Interviewer: The target is a helix-turn-helix domain-containing protein from Flavobacterium: MMESLTPLSNFFSAIEKDYRISITHIGIYAALLQFRMDKGLINPIQVFSFEIMYLAKISAPTTYLKCVKELSEYGYIKYEPSFKRNKGSKVYFIDPEN

The starting antibody Fv, numbered sequentially along each chain, is: VH: EVQLVESGGGVVQPGRSLRLSCAASGFTFSSSTMHWVRQAPGKGPEWVAVIWHSGDDSHSADSVKGRFTISRDNSFNTLYLQMNSLGPEDTAVYYCARIPDLFDLDPDSDVEYFWGQGTLVTVSS VL: QSVLTQPPSVSGAPGQRVTISCTGSSSNGEFGDAVHWYQQLPGRAPKLLIFDDDERASGVPDRFSGSKSGTSASLAITGLQTEDEAYYYCQSNDETLLEVVFGGGTKVTVL

Modelled complex:
Amino acid sequence: MMESLTPLSNFFSAIEKDYRISITHIGIYAALLQFRMDKGLINPIQVFSFEIMYLAKISAPTTYLKCVKELSEYGYIKYEPSFKRNKGSKVYFIDPEN
Amino acid sequence: EVQLVESGGGVVQPGRSLRLSCAASGFTFSSSTMHWVRQAPGKGPEWVAVIWHSGDDSHSADSVKGRFTISRDNSFNTLYLQMNSLGPEDTAVYYCARIPDLFDLDPDSDVEYFWGQGTLVTVSS
Amino acid sequence: QSVLTQPPSVSGAPGQRVTISCTGSSSNGEFGDAVHWYQQLPGRAPKLLIFDDDERASGVPDRFSGSKSGTSASLAITGLQTEDEAYYYCQSNDETLLEVVFGGGTKVTVL
């Protein structure tokens, strides 16, 4: 029952030589995975910044917004932001199937 | 009964400094991201700066970066704007506001967006 | 840097419908997914009318409505009344600079 850890293993393999990825990016990715697990492994998830910042121990919203956008630009997630207060942003995980 | 009351505006010479204050009441100030927005005569509003509810993170427009500092004191429900090296281009009504932004996306908060009545800053020789 | 472009003025007779456009453009940024609209009466602070593209703020009559498609947003005023004569501003965000951006405003004149 360790299928839930495979995305994290794949992520660490993918970033091995990507020197643009910081501890903050890793923390956000891990927090996004935990949130997804809590929601039943759905894809995409819908999240608000404060939910992920809390899990990732990020206190600065500007740091969070920059780094989540970079994870998407670098191809580790697909981030569809929403700044509507009642909608939340979509984060797509890249599953290894098909 | 939400109130935002700005003060500290006035007429000053170029190169001088001013400190604006905004007294807040009628809402939970310490849980709210707050903004300064200014409006030059005959122009649209221009965003100046934002400060996170804790006061530990802030961000300002390029046009004022390095000259203006936003701060807050949650003990006294007060927002501040320290304005240094003022020039004629800074002449405007300065508003304290809670507005929709990128930084405070909490679905559990009420939709309470509001502006103070503003304080006029005139930079004139 | 994002720019929100509005027509400088629009006009209509009482009872008519007017629309105000807000078009985002940026050489290096993105037009935010949420657009907000304000009414400013002479000598007054701006007052929020519409938030998140199409949600009316509390106490705003339903003759005010908002919509957005792509990089363009619109405020519509139906049943135009003389008290609607004011300046109207759109607001959005520049996601690259992490800034709040306002349009230059549209004067609505009631003929």

Designer: Every structure and effect here is a computed prediction, and none has been confirmed by experiment.

Interviewer: What happens with heavy-chain D57N and D106R?

Designer: Predicted binding is improved. In CDR-H2, D57 hydrogen-bonds to target T62. The uncharged N57 bonds to the backbone of target S59 instead, while heavy-chain H59 settles against T62. In CDR-H3, R106 keeps the contact with target F50, and arginine may suit an aromatic face better than aspartate does. Either edit could be responsible, and both enter the working design.

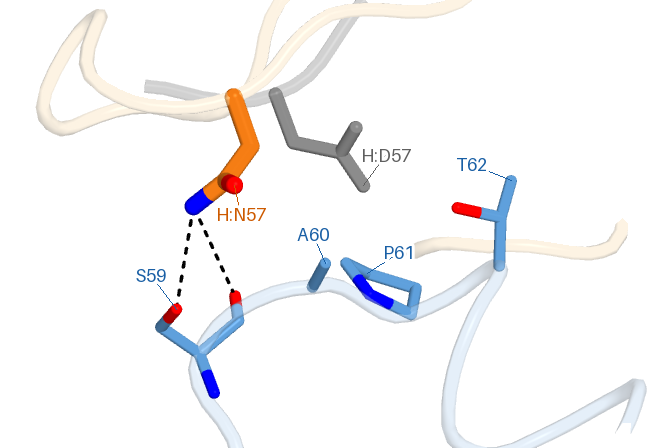
Heavy-chain D57N beside target S59, A60, P61 and T62, with the old side chain gray, the new one orange and the target's residues blue. Only one of the repeated predictions is pictured each time, with dashes for its possible hydrogen bonds; some don't hold up in repeat predictions, and the text doesn't count them.

Interviewer: And heavy-chain D108Q?

Designer: It is predicted to be very harmful. D108, in CDR-H3, only grazes target R85, and with glutamine the complex cannot be placed reliably. Losing a negative charge near arginine might matter in this background, but so faint a contact hardly explains the drop.

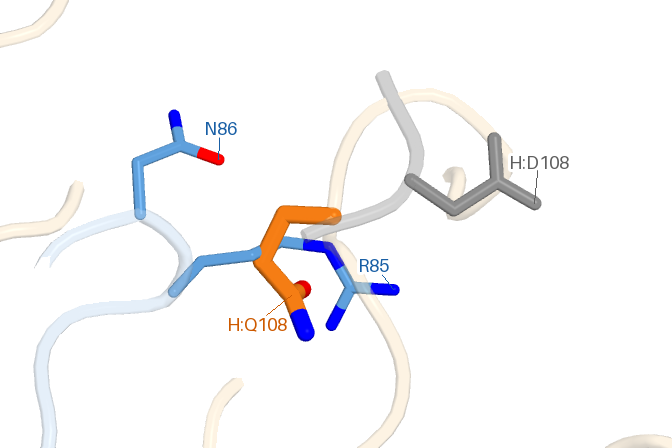
Heavy-chain D108Q laid onto the earlier design's pose, near target R85 and N86.

Interviewer: What about heavy-chain P107F with Y113Q?

Designer: Computed binding goes down. P107 rests against target F48 and F50, whereas phenylalanine keeps F48 but trades F50 for R85. Q113 loses the tyrosine's light touch on R85. Proline may help shape CDR-H3, though the two effects cannot be separated.

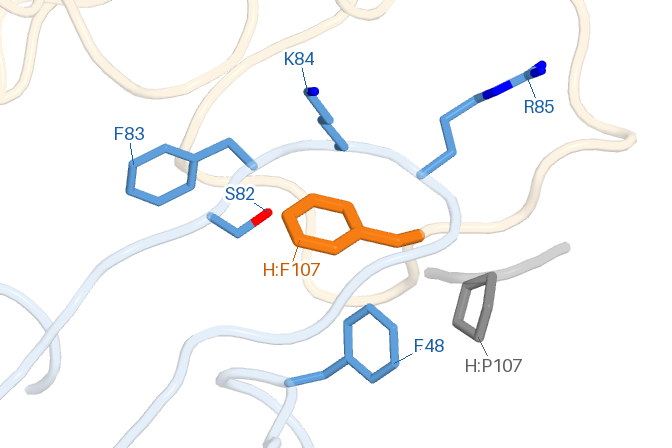
Heavy-chain P107F with target F48, F83 and R85, the old binder laid onto the new pose.

Interviewer: How do heavy-chain Y113W and light-chain D53G fare?

Designer: Predicted binding is much weaker, and no dependable pose emerges. Glycine removes the salt bridge from D53, in CDR-L2, to target K84, while tryptophan adds bulk where Y113 brushes target R85. Either could unsettle the hold on this basic loop.

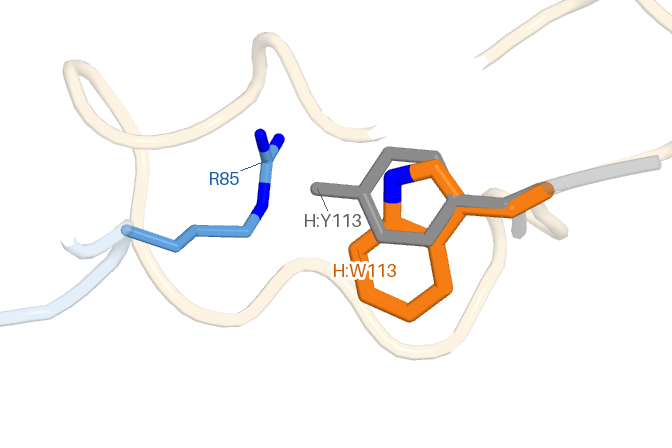
Heavy-chain Y113W laid onto the earlier design's pose, near target R85.

Interviewer: Take heavy-chain P107A with light-chain E95Y.

Designer: The pair is predicted to be neutral. Alanine keeps target F48 but loses F50. In CDR-L3, tyrosine extends the glutamate's contact with target F83 to K69 and P81, and light-chain E30 gains a salt bridge to K69. A gain may be offsetting a loss. Neither edit is kept.

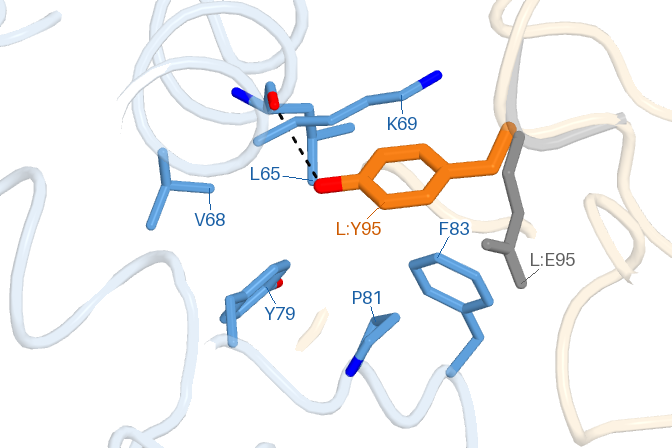
Light-chain E95Y among target L65, K69, Y79, P81 and F83.

Interviewer: What comes of heavy-chain P100L and light-chain D33Y?

Designer: Together they are predicted to be beneficial. P100 has no lasting contact with the target, but leucine reaches R85. In CDR-L1, D33 hydrogen-bonds to target S82 and the F83 backbone, while tyrosine lies against P81 and F83 instead. Heavy-chain L105 also spreads onto target K84 and R85. Broader nonpolar contact plausibly outweighs the lost hydrogen bonds, and both edits join the working design.

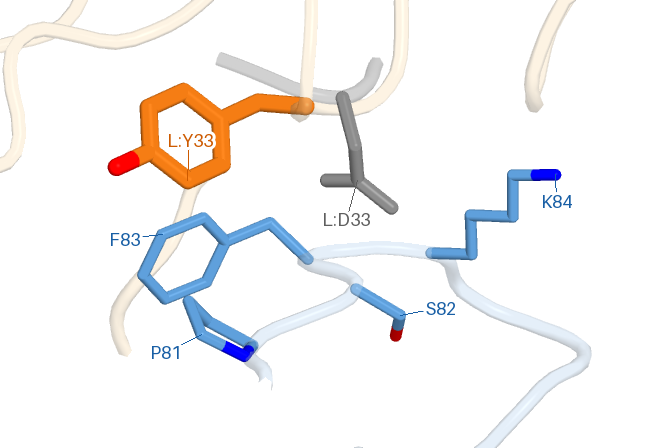
Light-chain D33Y alongside target P81, S82, F83 and K84.

Interviewer: Next, heavy-chain H59F and L105F?

Designer: Computed binding goes down sharply. In the working design, H59 touches target T62, and L105 fits against target F83, K84 and R85. With phenylalanine at both, the pose becomes uncertain. A rigid ring may not fit where the branched leucine does, but replacing the polar histidine could also be at fault.

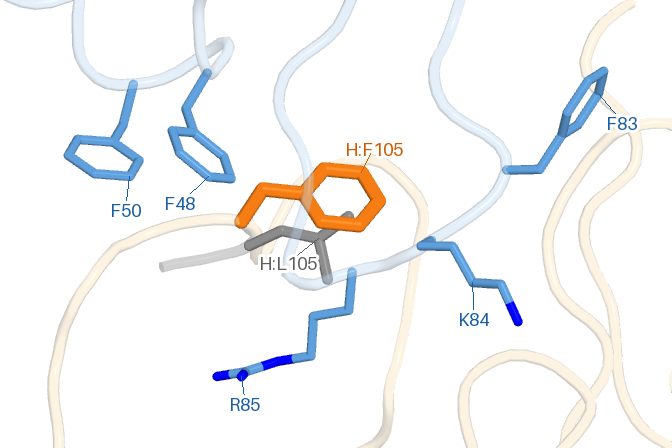
Heavy-chain L105F with target F48, F50, F83, K84 and R85.

Interviewer: And heavy-chain L105W with Y113W?

Designer: These are predicted to be strongly deleterious, leaving no trustworthy pose. Y113 now lies against target R85 and hydrogen-bonds to it, and tryptophan lacks its hydroxyl. L105 meets the same arginine, so larger rings could crowd it. Both designs with an aromatic at 105 fare badly, though each carries a second edit.

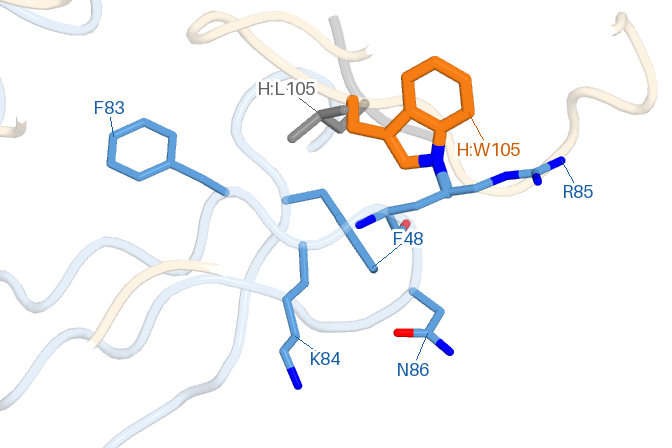
Heavy-chain L105W near target F48, F83, K84, R85 and N86.

Interviewer: What do heavy-chain R106I and Y113G do?

Designer: Predicted binding is greatly reduced, and the arrangement of the complex is unclear. Isoleucine replaces the long arginine lying against target F50 with a shorter, branched side chain. Glycine removes both the ring and the hydroxyl that meet target R85, and may loosen the base of CDR-H3.

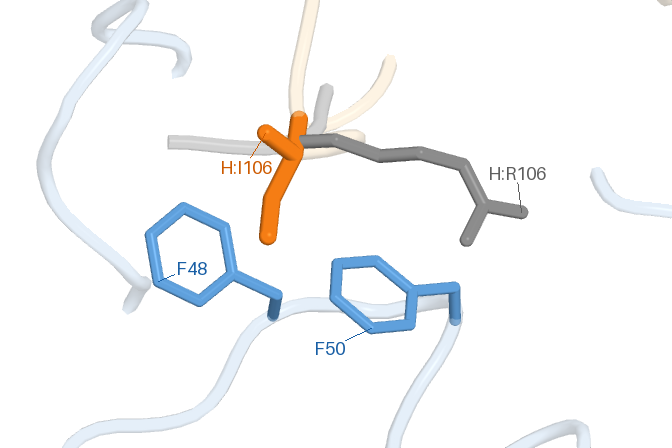
Heavy-chain R106I beside target F48 and F50.

Interviewer: How about light-chain E95F?

Designer: Predicted binding is stronger. Glutamate touches target K69 and F83. Phenylalanine keeps those, adds L65, Y79 and P81, and hydrogen-bonds to K69 through its backbone. The ring appears to fill a largely hydrophobic patch that a carboxylate suits poorly. Elsewhere, the backbone of heavy-chain D108 takes over from S109 in bonding to target R85. This edit stands alone, so it earns the credit and enters the working design.

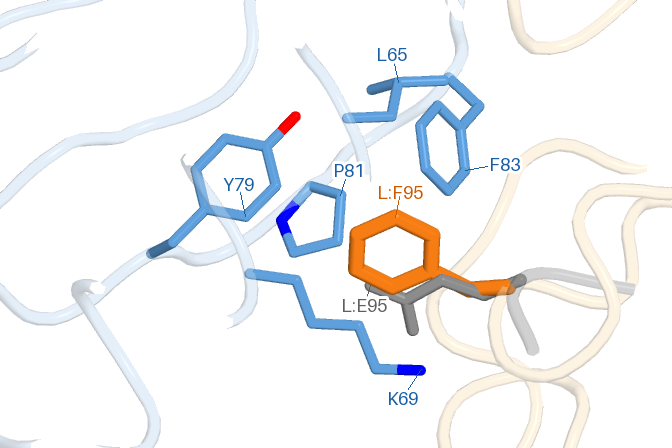
Light-chain E95F amid target L65, K69, Y79, P81 and F83.

Interviewer: What follows from light-chain F51L and D52G?

Designer: The combination is predicted to be very harmful. Framework position 51 still touches target R85 as leucine. But D52, in CDR-L2, hydrogen-bonds to the backbone of target R85 and N86, and glycine merely skims K84. CDR-H3 contacts shift too, with heavy-chain F103 leaving target P61 and T62, and L105 leaving F83. The missing aspartate is the likelier cause, though it isn't isolated.

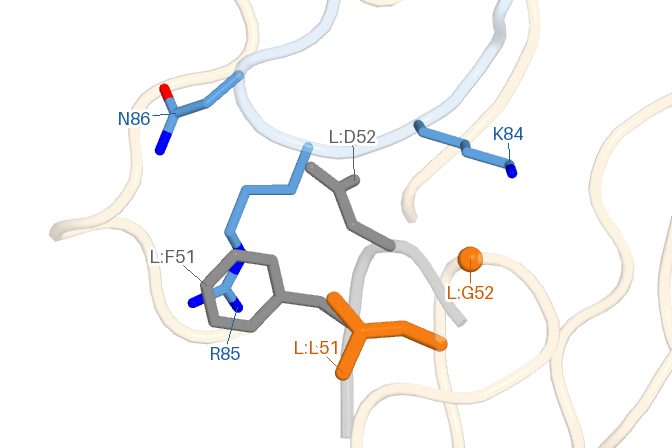
Light-chain D52G and F51L next to target K84, R85 and N86.

Interviewer: What of heavy-chain D108Q with light-chain T96E?

Designer: Predicted binding is essentially unchanged. Q108 keeps the hydrogen bond to target R85, which uses its backbone. E96 turns a marginal contact with target K69 into a salt bridge, but light-chain F95 loses its bond to that lysine. D108Q looks far better tolerated than before, perhaps because of the intervening edits or its partner. The working design stays as it is.

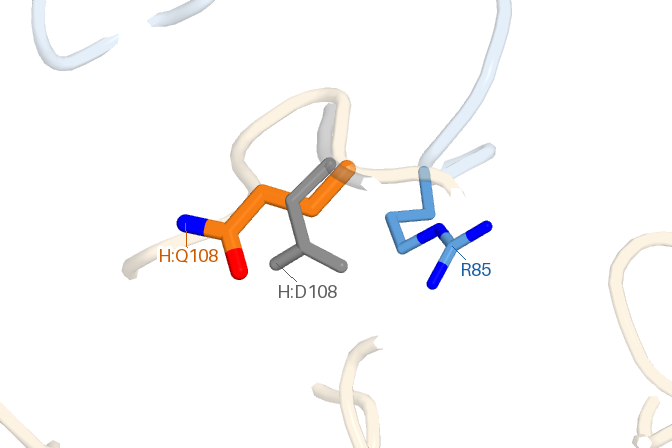
Heavy-chain D108Q beside target R85.

Interviewer: And heavy-chain L100D with light-chain F95K?

Designer: Computed binding goes down steeply, with no reliable pose. Both edits put charges in place of nonpolar contacts. Aspartate might pair with target R85 in principle, but it gives up the leucine's greasy surface. Lysine brings a positive charge into the hydrophobic patch, near target K69, where repulsion is plausible.

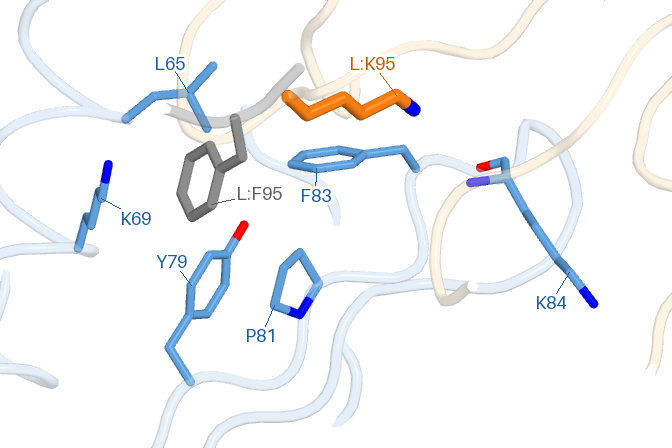
Light-chain F95K laid onto the earlier design's pose, among target L65, K69, Y79, P81 and F83.

Interviewer: How does heavy-chain N57T with light-chain F95M compare?

Designer: Predicted binding is weaker. Threonine touches target A60 just as asparagine does. Methionine keeps most of the phenylalanine's neighbours but misses target P81, and heavy-chain L105 slips off K84 and R85. A flexible chain may fill the patch less fully than a ring, although the threonine could contribute.

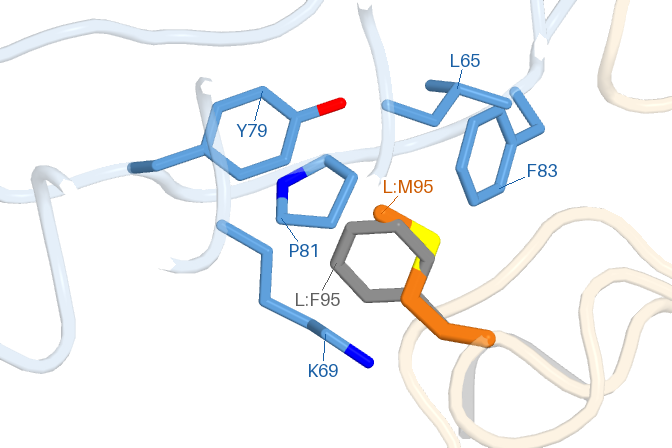
Light-chain F95M with target L65, K69, Y79, P81 and F83.

Interviewer: What happens with heavy-chain D108S and light-chain A34L?

Designer: They are predicted to be highly deleterious. S108 loses the backbone bond to target R85. A34, in CDR-L1, sits close enough to bond backbone to backbone with target S82, and leucine loses that while pressing on F83 and K84. Heavy-chain L100 also loses target R85, and L105 loses F83. The extra bulk may push the target loop out of position.

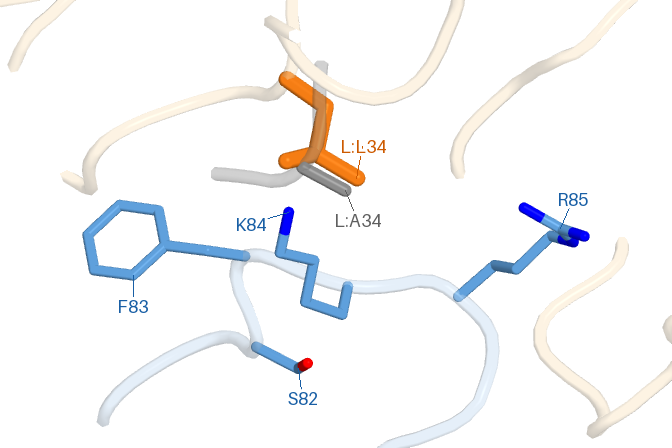
Light-chain A34L against target S82, F83, K84 and R85.

Interviewer: And heavy-chain P107I with light-chain D52E?

Designer: Predicted binding is much reduced, despite new contacts. Isoleucine adds target F50 to F48, and glutamate gains a salt bridge to target R85. However, the bond to the N86 backbone disappears, heavy-chain L105 leaves target F83 and K84, and F103 leaves P61. The longer acid or the loss of proline may disturb the wider fit.

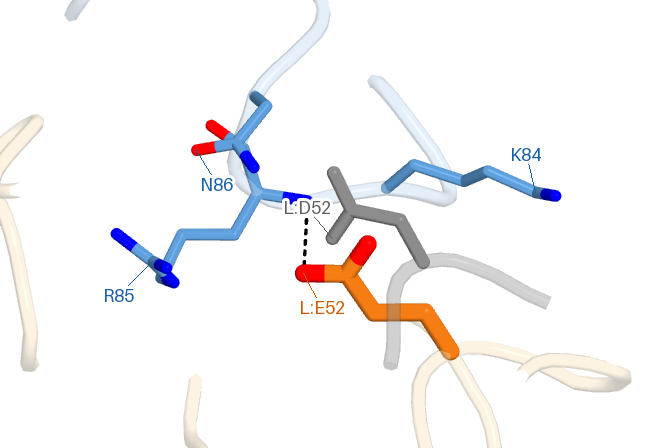
Light-chain D52E near target K84, R85 and N86.

Interviewer: What does heavy-chain P107A do by itself?

Designer: It is predicted to be harmful. Alanine still touches target F48, but heavy-chain L105 and D108 both lose their hold on target R85. That suggests proline's constrained backbone positions its neighbours. It also fits the idea that light-chain E95Y masked a cost earlier, though the background differs.

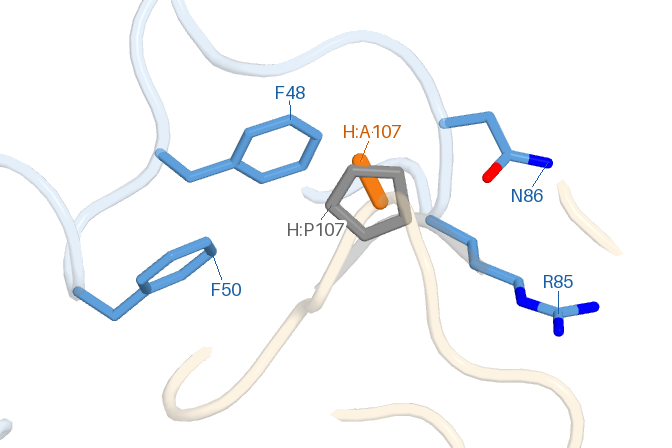
Heavy-chain P107A with target F48, F50, R85 and N86.

Interviewer: And heavy-chain N57H?

Designer: That is predicted to be harmless, with no clear gain. Histidine keeps the asparagine's contact with target A60 and adds a hydrogen bond to S59. The new bond may only repay the cost of displacing water. N57 stays.

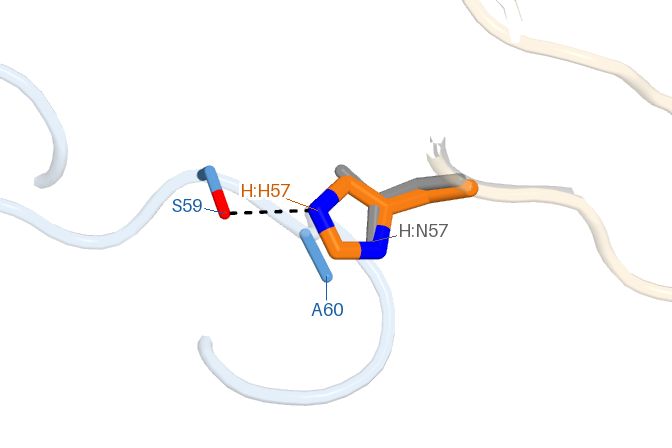
Heavy-chain N57H beside target S59 and A60.

Interviewer: Which design comes out best overall?

Designer: The one with heavy-chain D57N, P100L and D106R plus light-chain D33Y and E95F. Its predicted binding is much stronger than the starting antibody's, and its modelled interface is confident.

Its sequence is: VH: EVQLVESGGGVVQPGRSLRLSCAASGFTFSSSTMHWVRQAPGKGPEWVAVIWHSGDNSHSADSVKGRFTISRDNSFNTLYLQMNSLGPEDTAVYYCARILDLFDLRPDSDVEYFWGQGTLVTVSS VL: QSVLTQPPSVSGAPGQRVTISCTGSSSNGEFGYAVHWYQQLPGRAPKLLIFDDDERASGVPDRFSGSKSGTSASLAITGLQTEDEAYYYCQSNDFTLLEVVFGGGTKVTVL

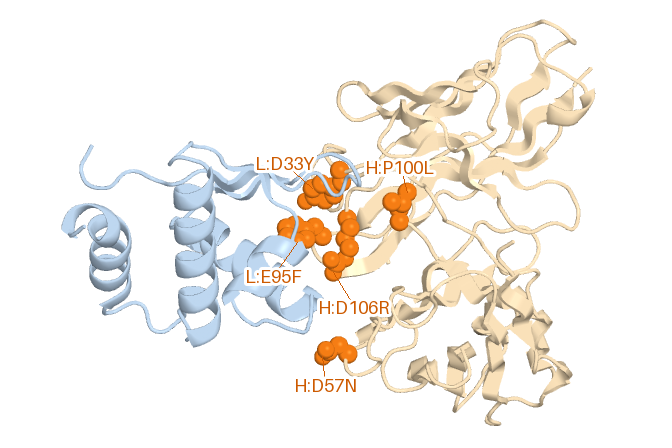
The whole final complex, with the target pale blue, the binder pale orange and the side chains that differ from the start as orange spheres.

Interviewer: So what does this target want from a binder?

Designer: The predictions favor nonpolar cover around target F83, with polar anchors along the rest of its loop. The clearest case is phenylalanine at light-chain 95, in the patch formed by target L65, K69, Y79, P81 and F83. Paired edits also support tyrosine at light-chain 33 and leucine at heavy-chain 100. Around target K84, R85 and N86, the predictions favor keeping light-chain D52 and D53, a small residue at light-chain 34, and heavy-chain L105 and Y113.

Heavy-chain R106 and P107 meet target F50 and F48, and the proline appears to brace CDR-H3. Heavy-chain W52 and F103 and light-chain L98 cover the helix bearing target P61, T62 and L65, though they are never varied. Heavy-chain 57 accepts asparagine or histidine.

The predictions disfavor charge at light-chain 95, extra bulk at light-chain 34 or heavy-chain 105, and removing or lengthening the CDR-L2 aspartates, although most of that evidence comes from paired edits. A new salt bridge or hydrogen bond offers little predicted benefit in itself, especially when the surrounding contacts slip.